The target is an mRNA interferase, with the sequence: MTRPIGGRPLAAKPGDYCPEAGDVIWIDLDPTLGHEQSGRRPAIVVSPRSYNAVAGLCVICPITSRVRGYPFEAVLPEGASVRGVVLADQPRSISWEKRPIMPAGRAPDALLTEVRERLAALLGIE

The starting nanobody, numbered sequentially along its chain, is: QVQLVESGGALVQPGGSLRLSCAASGRSISTYEMRWYRQAPGKEREWVAYISKDGTTKLYEDSVKGRFTISRDDARNTVYLQMNSLKPEDTAVYYCAAGRLRRGYAAQYWGQGTQVTVSS

A model of the two together, with the target as the first chain:
């Protein structure tokens, strides 16, 4: 059984896209009642492509414009494709193959490092 | 641990400017991210500004962006908040905070606050 080429909107992501650590993506993290109408939310990918490609999963941390001002927030630099902070204490594993996602550029390497340092602190890893 | 003392709060007229200082002692602020918060009467404390440990990344709450500037002088162990074009809604106690990550938790240390009043 095949689906029509160019049919209903399955093209939320580019054809061969596989998330890489440091990518910023738009994704629907909580499609529950009262949340679905707000659309997608931005996130940074923290797991490497070598894992993501094999598993069909990736680990992301959400990005929010609601800054609380606590040390697990990693601040996005000026000029980033999205605005706000990364919530590095809220990692999630998601299926990038089964969810609508839209790539939104890459974070600077320095930001990915800051996010990973916060994850390491969260998990008690030196 | 690090101790923080804010100063520079005053009564000013709308459109005026103030510079707040946050003097740290006990430890160097060089390993801390620094933040300003404010709390108006009857309201919860809200974040205002952020500056990274090396001073290269700054972030501002939308209502103050373009009017407020955070800076740090690690040699003097002091953080500043330059506030321009002040409005009555900026009236609050302003708090400085020093934050850093520890294994399994985040530590944030607070000053006692300094009062800013913007009134005609």
């Amino acid at each position: 059984m095949t689906r029509p080429i160019g049919g209903r909107p399955l093209a939320a992501k580019p054809g061969d896209y596989c998330p890489e650590a440091g990518d910023v993506i738009w994704i629907d993290l909580d499609p529950t009642l009262g949340h679905e109408q707000s659309g997608r939310r931005p996130a940074i990918v923290v797991s490497p492509r070598s894992y993501n490609a094999v598993a069909g999963l990736c680990v992301i941390c959400p990005i929010t414009s609601r800054v609380r001002g606590y040390p697990f927030e990693a601040v996005l630099p000026e000029g980033a494709s999205v605005r706000g902070v990364v919530l590095a204490d809220q990692p999630r594993s998601i299926s990038w193959e089964k969810r609508p996602i839209m790539p939104a550029g890459r974070a600077p390497d320095a930001l990915l490092t800051e996010v990973r340092e916060r994850l390491a602190a969260l998990l008690g890893i030196e | 641990q690090v101790q923080l003392v804010e100063s520079g709060g005053a009564l000013v007229q709308p459109g005026g400017s103030l510079r707040l200082s946050c003097a740290a002692s006990g430890r160097s602020i060089s390993t801390y991210e620094m933040r300003w918060y404010r709390q108006a009467p009857g309201k919860e404390r809200e974040w205002v500004a952020y500056i990274s440990k090396d001073g290269t990344t700054k972030l501002y709450e939308d209502s103050v962006k373009g009017r407020f500037t955070i800076s740090r002088d690690d040699a003097r162990n002091t953080v500043y908040l330059q506030m321009n074009s002040l409005k009555p809604e900026d009236t609050a106690v302003y708090y400085c905070a020093a934050g850093r990550l520890r294994r399994g938790y985040a530590a944030q240390y607070w000053g006692q606050g300094t009062q800013v009043t913007v009134s005609s």

All structures and changes in binding described here are computed predictions, unconfirmed by measurement.

## Candidate 1: E33S and L101V

Together, E33S and L101V appear to impair predicted binding severely. In the starting binder, Glu33 of CDR1 forms a salt bridge with target Arg118, while Leu101 of CDR3 rests against target Pro71, Phe72, Arg118 and Ala121. The variant cannot be placed reliably. Shortening both side chains plausibly loosens the hold around Arg118, and the start remains the working design.

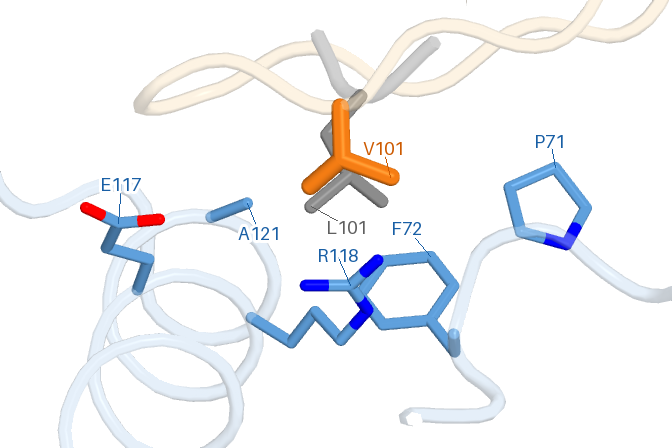
L101V near target Pro71, Phe72, Arg118 and Ala121, with the old side chain gray, the new one orange and target residues blue. These views use one predicted model apiece and draw its polar contacts as dashes; the text follows the consensus of the predictions, so the two can differ.

## Candidate 2: L101I and Q108N

With L101I and Q108N, modelled affinity is about the same, and neither swap is kept. Binder Ile101 retains target Pro71 and Arg118 but loses Phe72 and Ala121. Binder Asn108 meets target Pro71, whereas the longer glutamine hydrogen-bonds to the backbone of target Gly69. The gain and losses may roughly cancel.

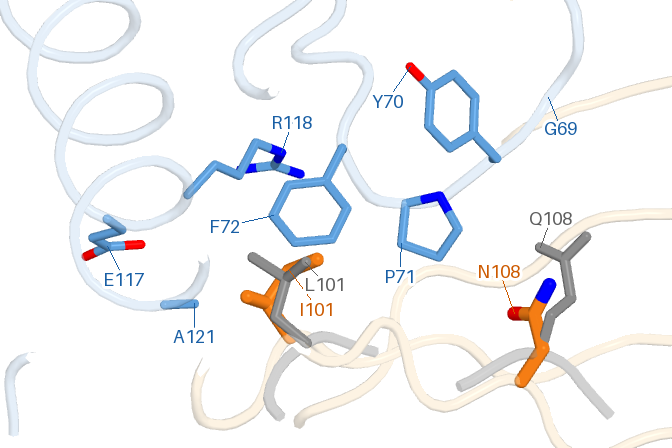
L101I and Q108N near target Gly69, Pro71, Phe72 and Arg118.

## Candidate 3: R102G

When R102G is applied, binding is expected to strengthen, and this becomes the working design. Binder Arg102 only grazes target Ala121, and glycine only grazes Glu117 and Ala121. The contacts do not explain the gain, since binder Gly104 and Gln108 even lose their hydrogen bonds to target Ala121 and Gly69. Glycine may allow CDR3 a more suitable backbone conformation.

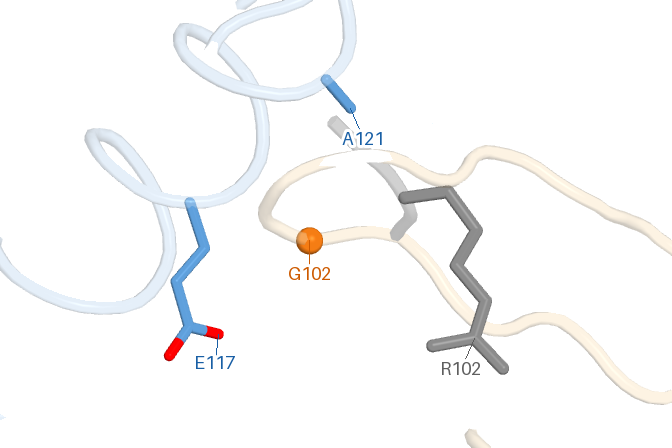
R102G near target Glu117 and Ala121, with the old binder laid onto the new pose.

## Candidate 4: Y50A and G104S

The predicted effect of Y50A with G104S is to weaken binding greatly, so both are dropped. In the working design, Tyr50 of CDR2 lies against target Val75, and Gly104 shares a backbone hydrogen bond with target Ile125. No dependable model of the new complex emerges. Either removing the aromatic ring or crowding that backbone pairing could be responsible.

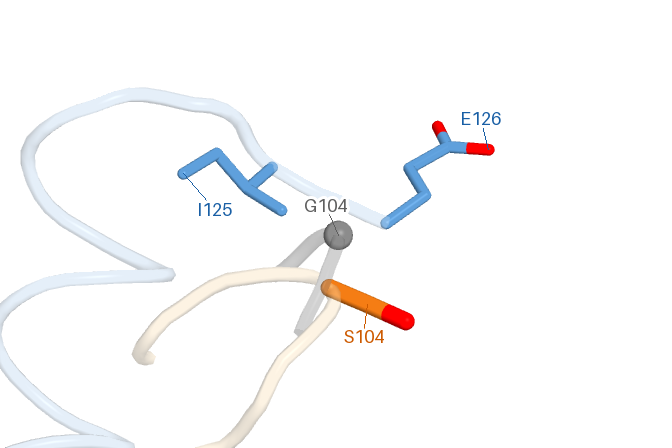
G104S near target Ile125 and Glu126, with the variant laid onto the earlier pose.

## Candidate 5: G102L and G104I

G102L and G104I appear to impair computed binding sharply, and neither is retained. Bulky side chains replace the binder glycines beside target Glu117, Ala121 and Ile125, and the binding mode becomes uncertain. Branched isoleucine in particular restricts backbone angles, which could prevent the hydrogen bond to Ile125, although the two swaps cannot be separated.

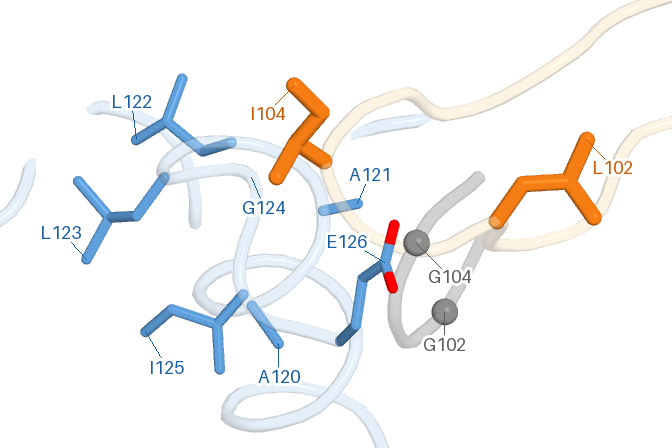
G102L and G104I near target Ala120 to Glu126, with the variant laid onto the earlier pose.

## Candidate 6: G99T and A106L

The variant carrying G99T and A106L has a higher predicted affinity and becomes the working design. Beforehand, binder Gly99 has no stable contact and Ala106 only brushes target Ala121. Afterwards, Thr99 lightly touches target Pro71, and Leu106 sits against target Pro71 and Phe72. Covering these nonpolar rings is a likely benefit, though neither swap is tested alone.

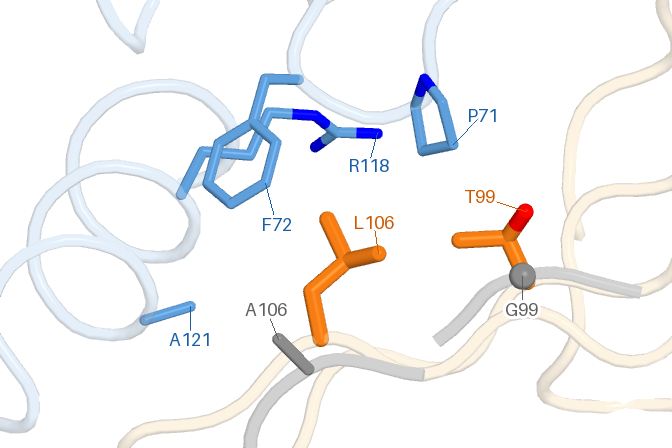
G99T and A106L near target Pro71, Phe72, Arg118 and Ala121.

## Candidate 7: Y50D and L106Y

When Y50D and L106Y are applied, binding is expected to weaken greatly, so the working design stands. The prediction gives no trustworthy arrangement for this variant. Aspartate would put a charge where binder Tyr50 covers the nonpolar target Val75, and tyrosine may be too large for the place Leu106 occupies against target Pro71 and Phe72.

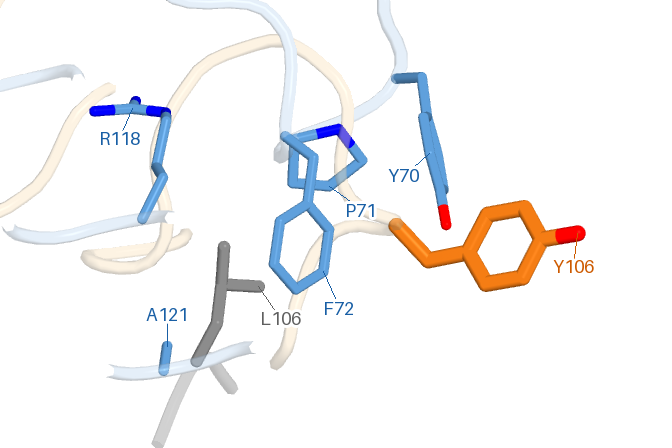
L106Y near target Tyr70, Pro71 and Phe72, with the variant laid onto the earlier pose.

## Candidate 8: E33Y and L101W

What E33Y and L101W do to modelled binding is weaken it, and both are discarded. Binder Tyr33 leans on target Glu114, removing a repulsion but also the salt bridge to Arg118. Binder Trp101 extends from target Arg118 to Pro71, Phe72 and Ala121, while binder Leu106 loses Phe72. The broader packing apparently fails to repay these losses.

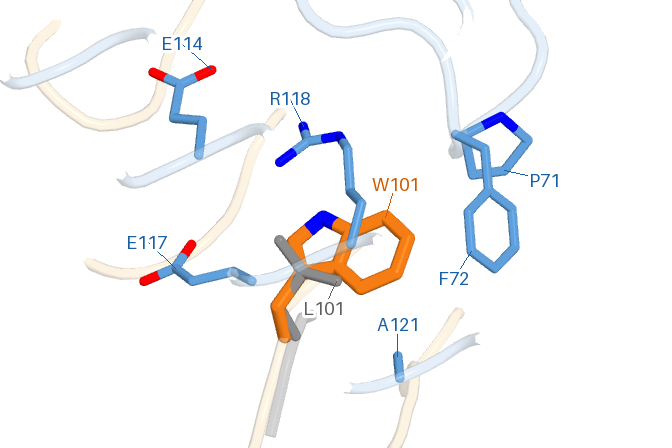
L101W near target Pro71, Phe72, Arg118 and Ala121.

## Candidate 9: T99K

T99K appears to impair predicted binding severely and is not kept. Binder Thr99 just reaches target Pro71, whereas the lysine variant has no reliable placement. Since both glycine and threonine are accommodated, lysine may be too long, or its positive charge may be unwelcome near target Arg118.

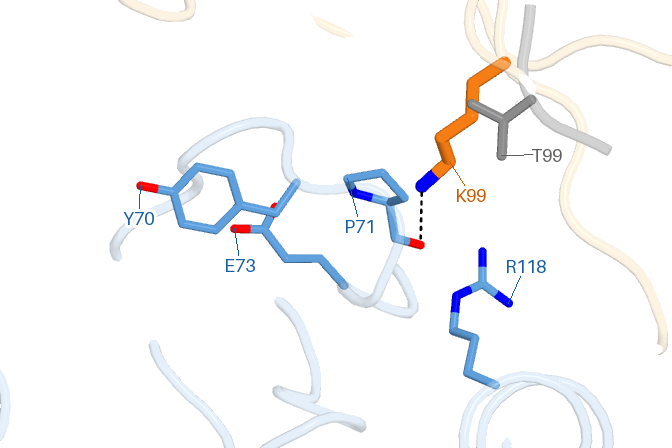
T99K near target Tyr70, Pro71, Glu73 and Arg118.

## Candidate 10: K58T

The K58T variant's computed affinity is about the same as that of the working design, which keeps Lys58. Both lysine and threonine only skim target Glu78. The opposite charges form no salt bridge, so there is presumably little to lose.

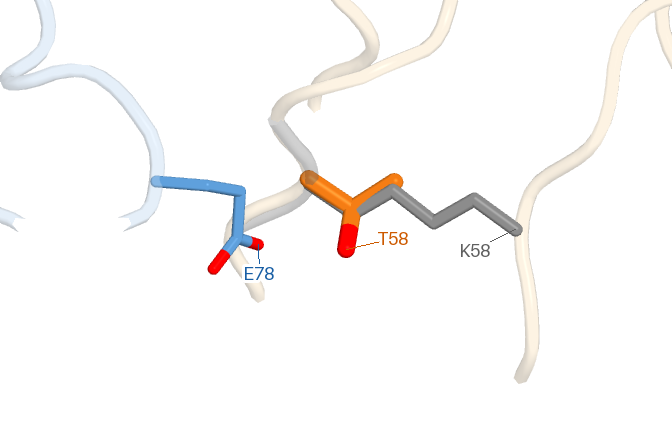
K58T near target Glu78.

## Candidate 11: L101I

When L101I is applied alone, binding is expected to strengthen, and the swap joins the working design. In this background binder Leu101 engages only target Arg118, while isoleucine adds Pro71 and Phe72. Binder Thr99 settles against Pro71 as Leu106 leaves it, and the backbone of binder Arg103 gains a hydrogen bond to target Glu117. Branching nearer the backbone seems to suit this nonpolar patch. The neutral result in candidate 2 may reflect either the accompanying Q108N or the different CDR3 around it.

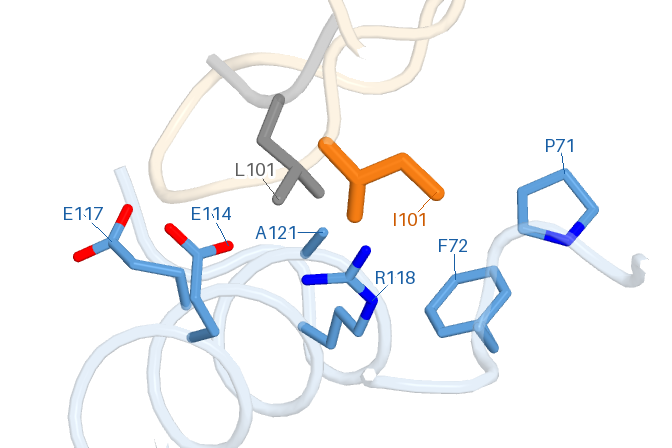
L101I near target Pro71, Phe72, Glu117 and Arg118.

## Candidate 12: R35P and K53R

The predicted effect of R35P with K53R is to weaken binding greatly, and the pair is rejected. Binder Arg35 lies against target Gly69, but proline makes no lasting contact and may distort its strand. Binder Arg53 keeps lysine's salt bridge to target Glu114 and adds one to Glu117, yet approaches the like-charged Arg118. Binder Arg103 also loses its hydrogen bond to Glu117. The added salt bridge evidently does not compensate.

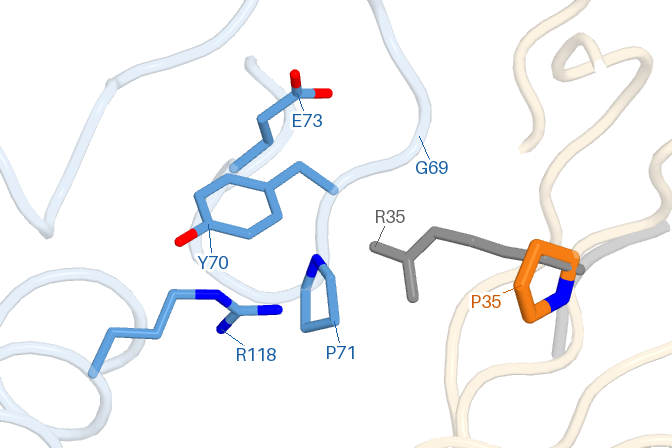
R35P near target Gly69, Tyr70, Pro71 and Arg118.

## Candidate 13: G102E

G102E appears to impair modelled binding, so glycine stays. Glutamate scarcely reaches target Ala121, and the larger changes fall on its neighbours. Binder Ile101 exchanges target Pro71 and Phe72 for Glu117, and binder Arg103 loses its hydrogen bond to Glu117, although Leu106 regains Pro71. This pattern suggests a shifted loop.

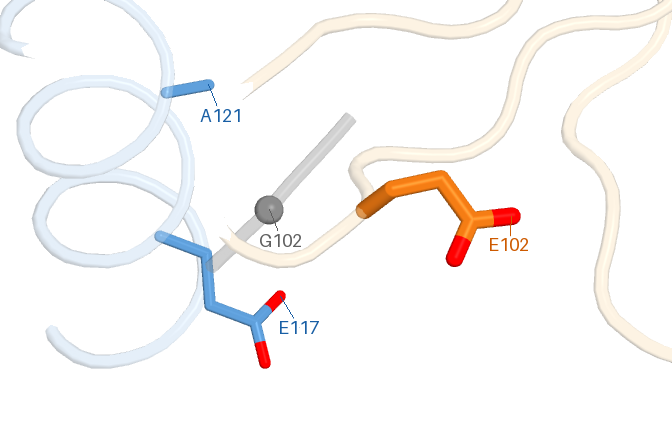
G102E near target Glu117 and Ala121.

## Candidate 14: G102S

The G102S variant's predicted affinity is lower, leaving the working design unchanged. Serine lacks even glycine's light contact with target Glu117 and Ala121. Binder Ile101 moves from target Phe72 to Glu117, and the hydrogen bond from binder Arg103 to Glu117 again disappears. As serine is small and neutral, bulk or charge alone seems an insufficient explanation.

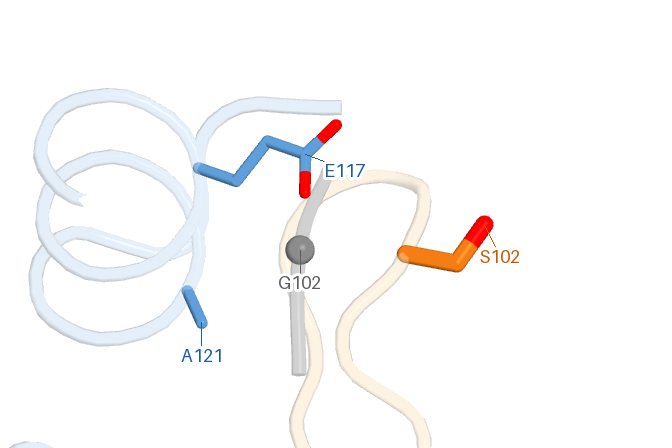
G102S near target Glu117 and Ala121.

## Candidate 15: G102H

When G102H is applied, binding is expected to weaken, and the swap is not adopted. Histidine finds no steady partner. Binder Leu106 regains target Pro71, but Ile101 loses target Phe72 and Arg103 its bond to target Glu117. Arginine, glutamate, serine and histidine thus all rank below glycine, consistent with a loop shape that favors having no side chain here.

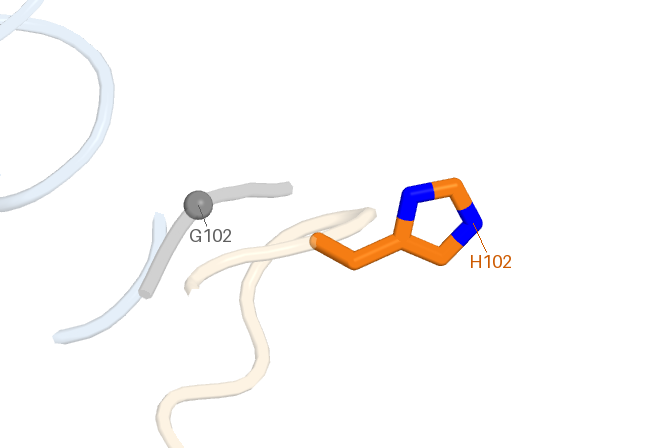
G102H, with the old binder laid onto the new pose and no target residue near enough to draw.

## The resulting design and the target's preferences

The best design overall is candidate 11, which carries G99T, L101I, R102G and A106L. It is predicted to bind far better than the start, through a confidently modelled interface.

Its sequence is: QVQLVESGGALVQPGGSLRLSCAASGRSISTYEMRWYRQAPGKEREWVAYISKDGTTKLYEDSVKGRFTISRDDARNTVYLQMNSLKPEDTAVYYCAATRIGRGYLAQYWGQGTQVTVSS

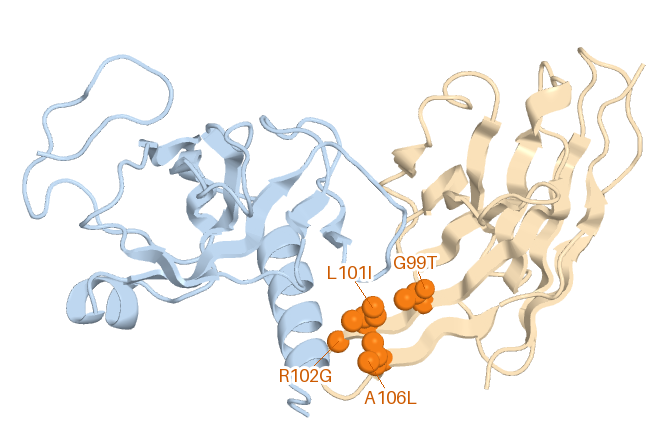
The whole final complex, with the target pale blue, the binder pale orange and side chains that differ from the start as orange spheres.

The predictions favor a CDR3 that covers target Pro71 and Phe72 with moderately sized side chains, namely Thr99, Ile101 and Leu106. They favor glycine at binder position 102, probably for loop shape. Beside it, binder Arg103 hydrogen-bonds to target Glu117 and Glu126, and Gly104 pairs with the backbone of target Ile125.

Outside CDR3, binder Arg35, Tyr37 and Trp47 hold the target loop around Gly69, while the largely nonpolar Tyr50 and Leu59 cover target Val75. The binder's acidic Glu33 and basic Lys53 complement target Arg118 and Glu114, respectively. These roles rest on modelled contacts and, at most, paired swaps. Binder position 58 accepts either lysine or threonine.

The predictions disfavor lysine at binder position 99 and every tested alternative to Gly102. Less certainly, because the swaps come in pairs, they disfavor large aromatics at 101 and 106, side chains at 104, proline at 35, and the loss of Glu33 or Tyr50.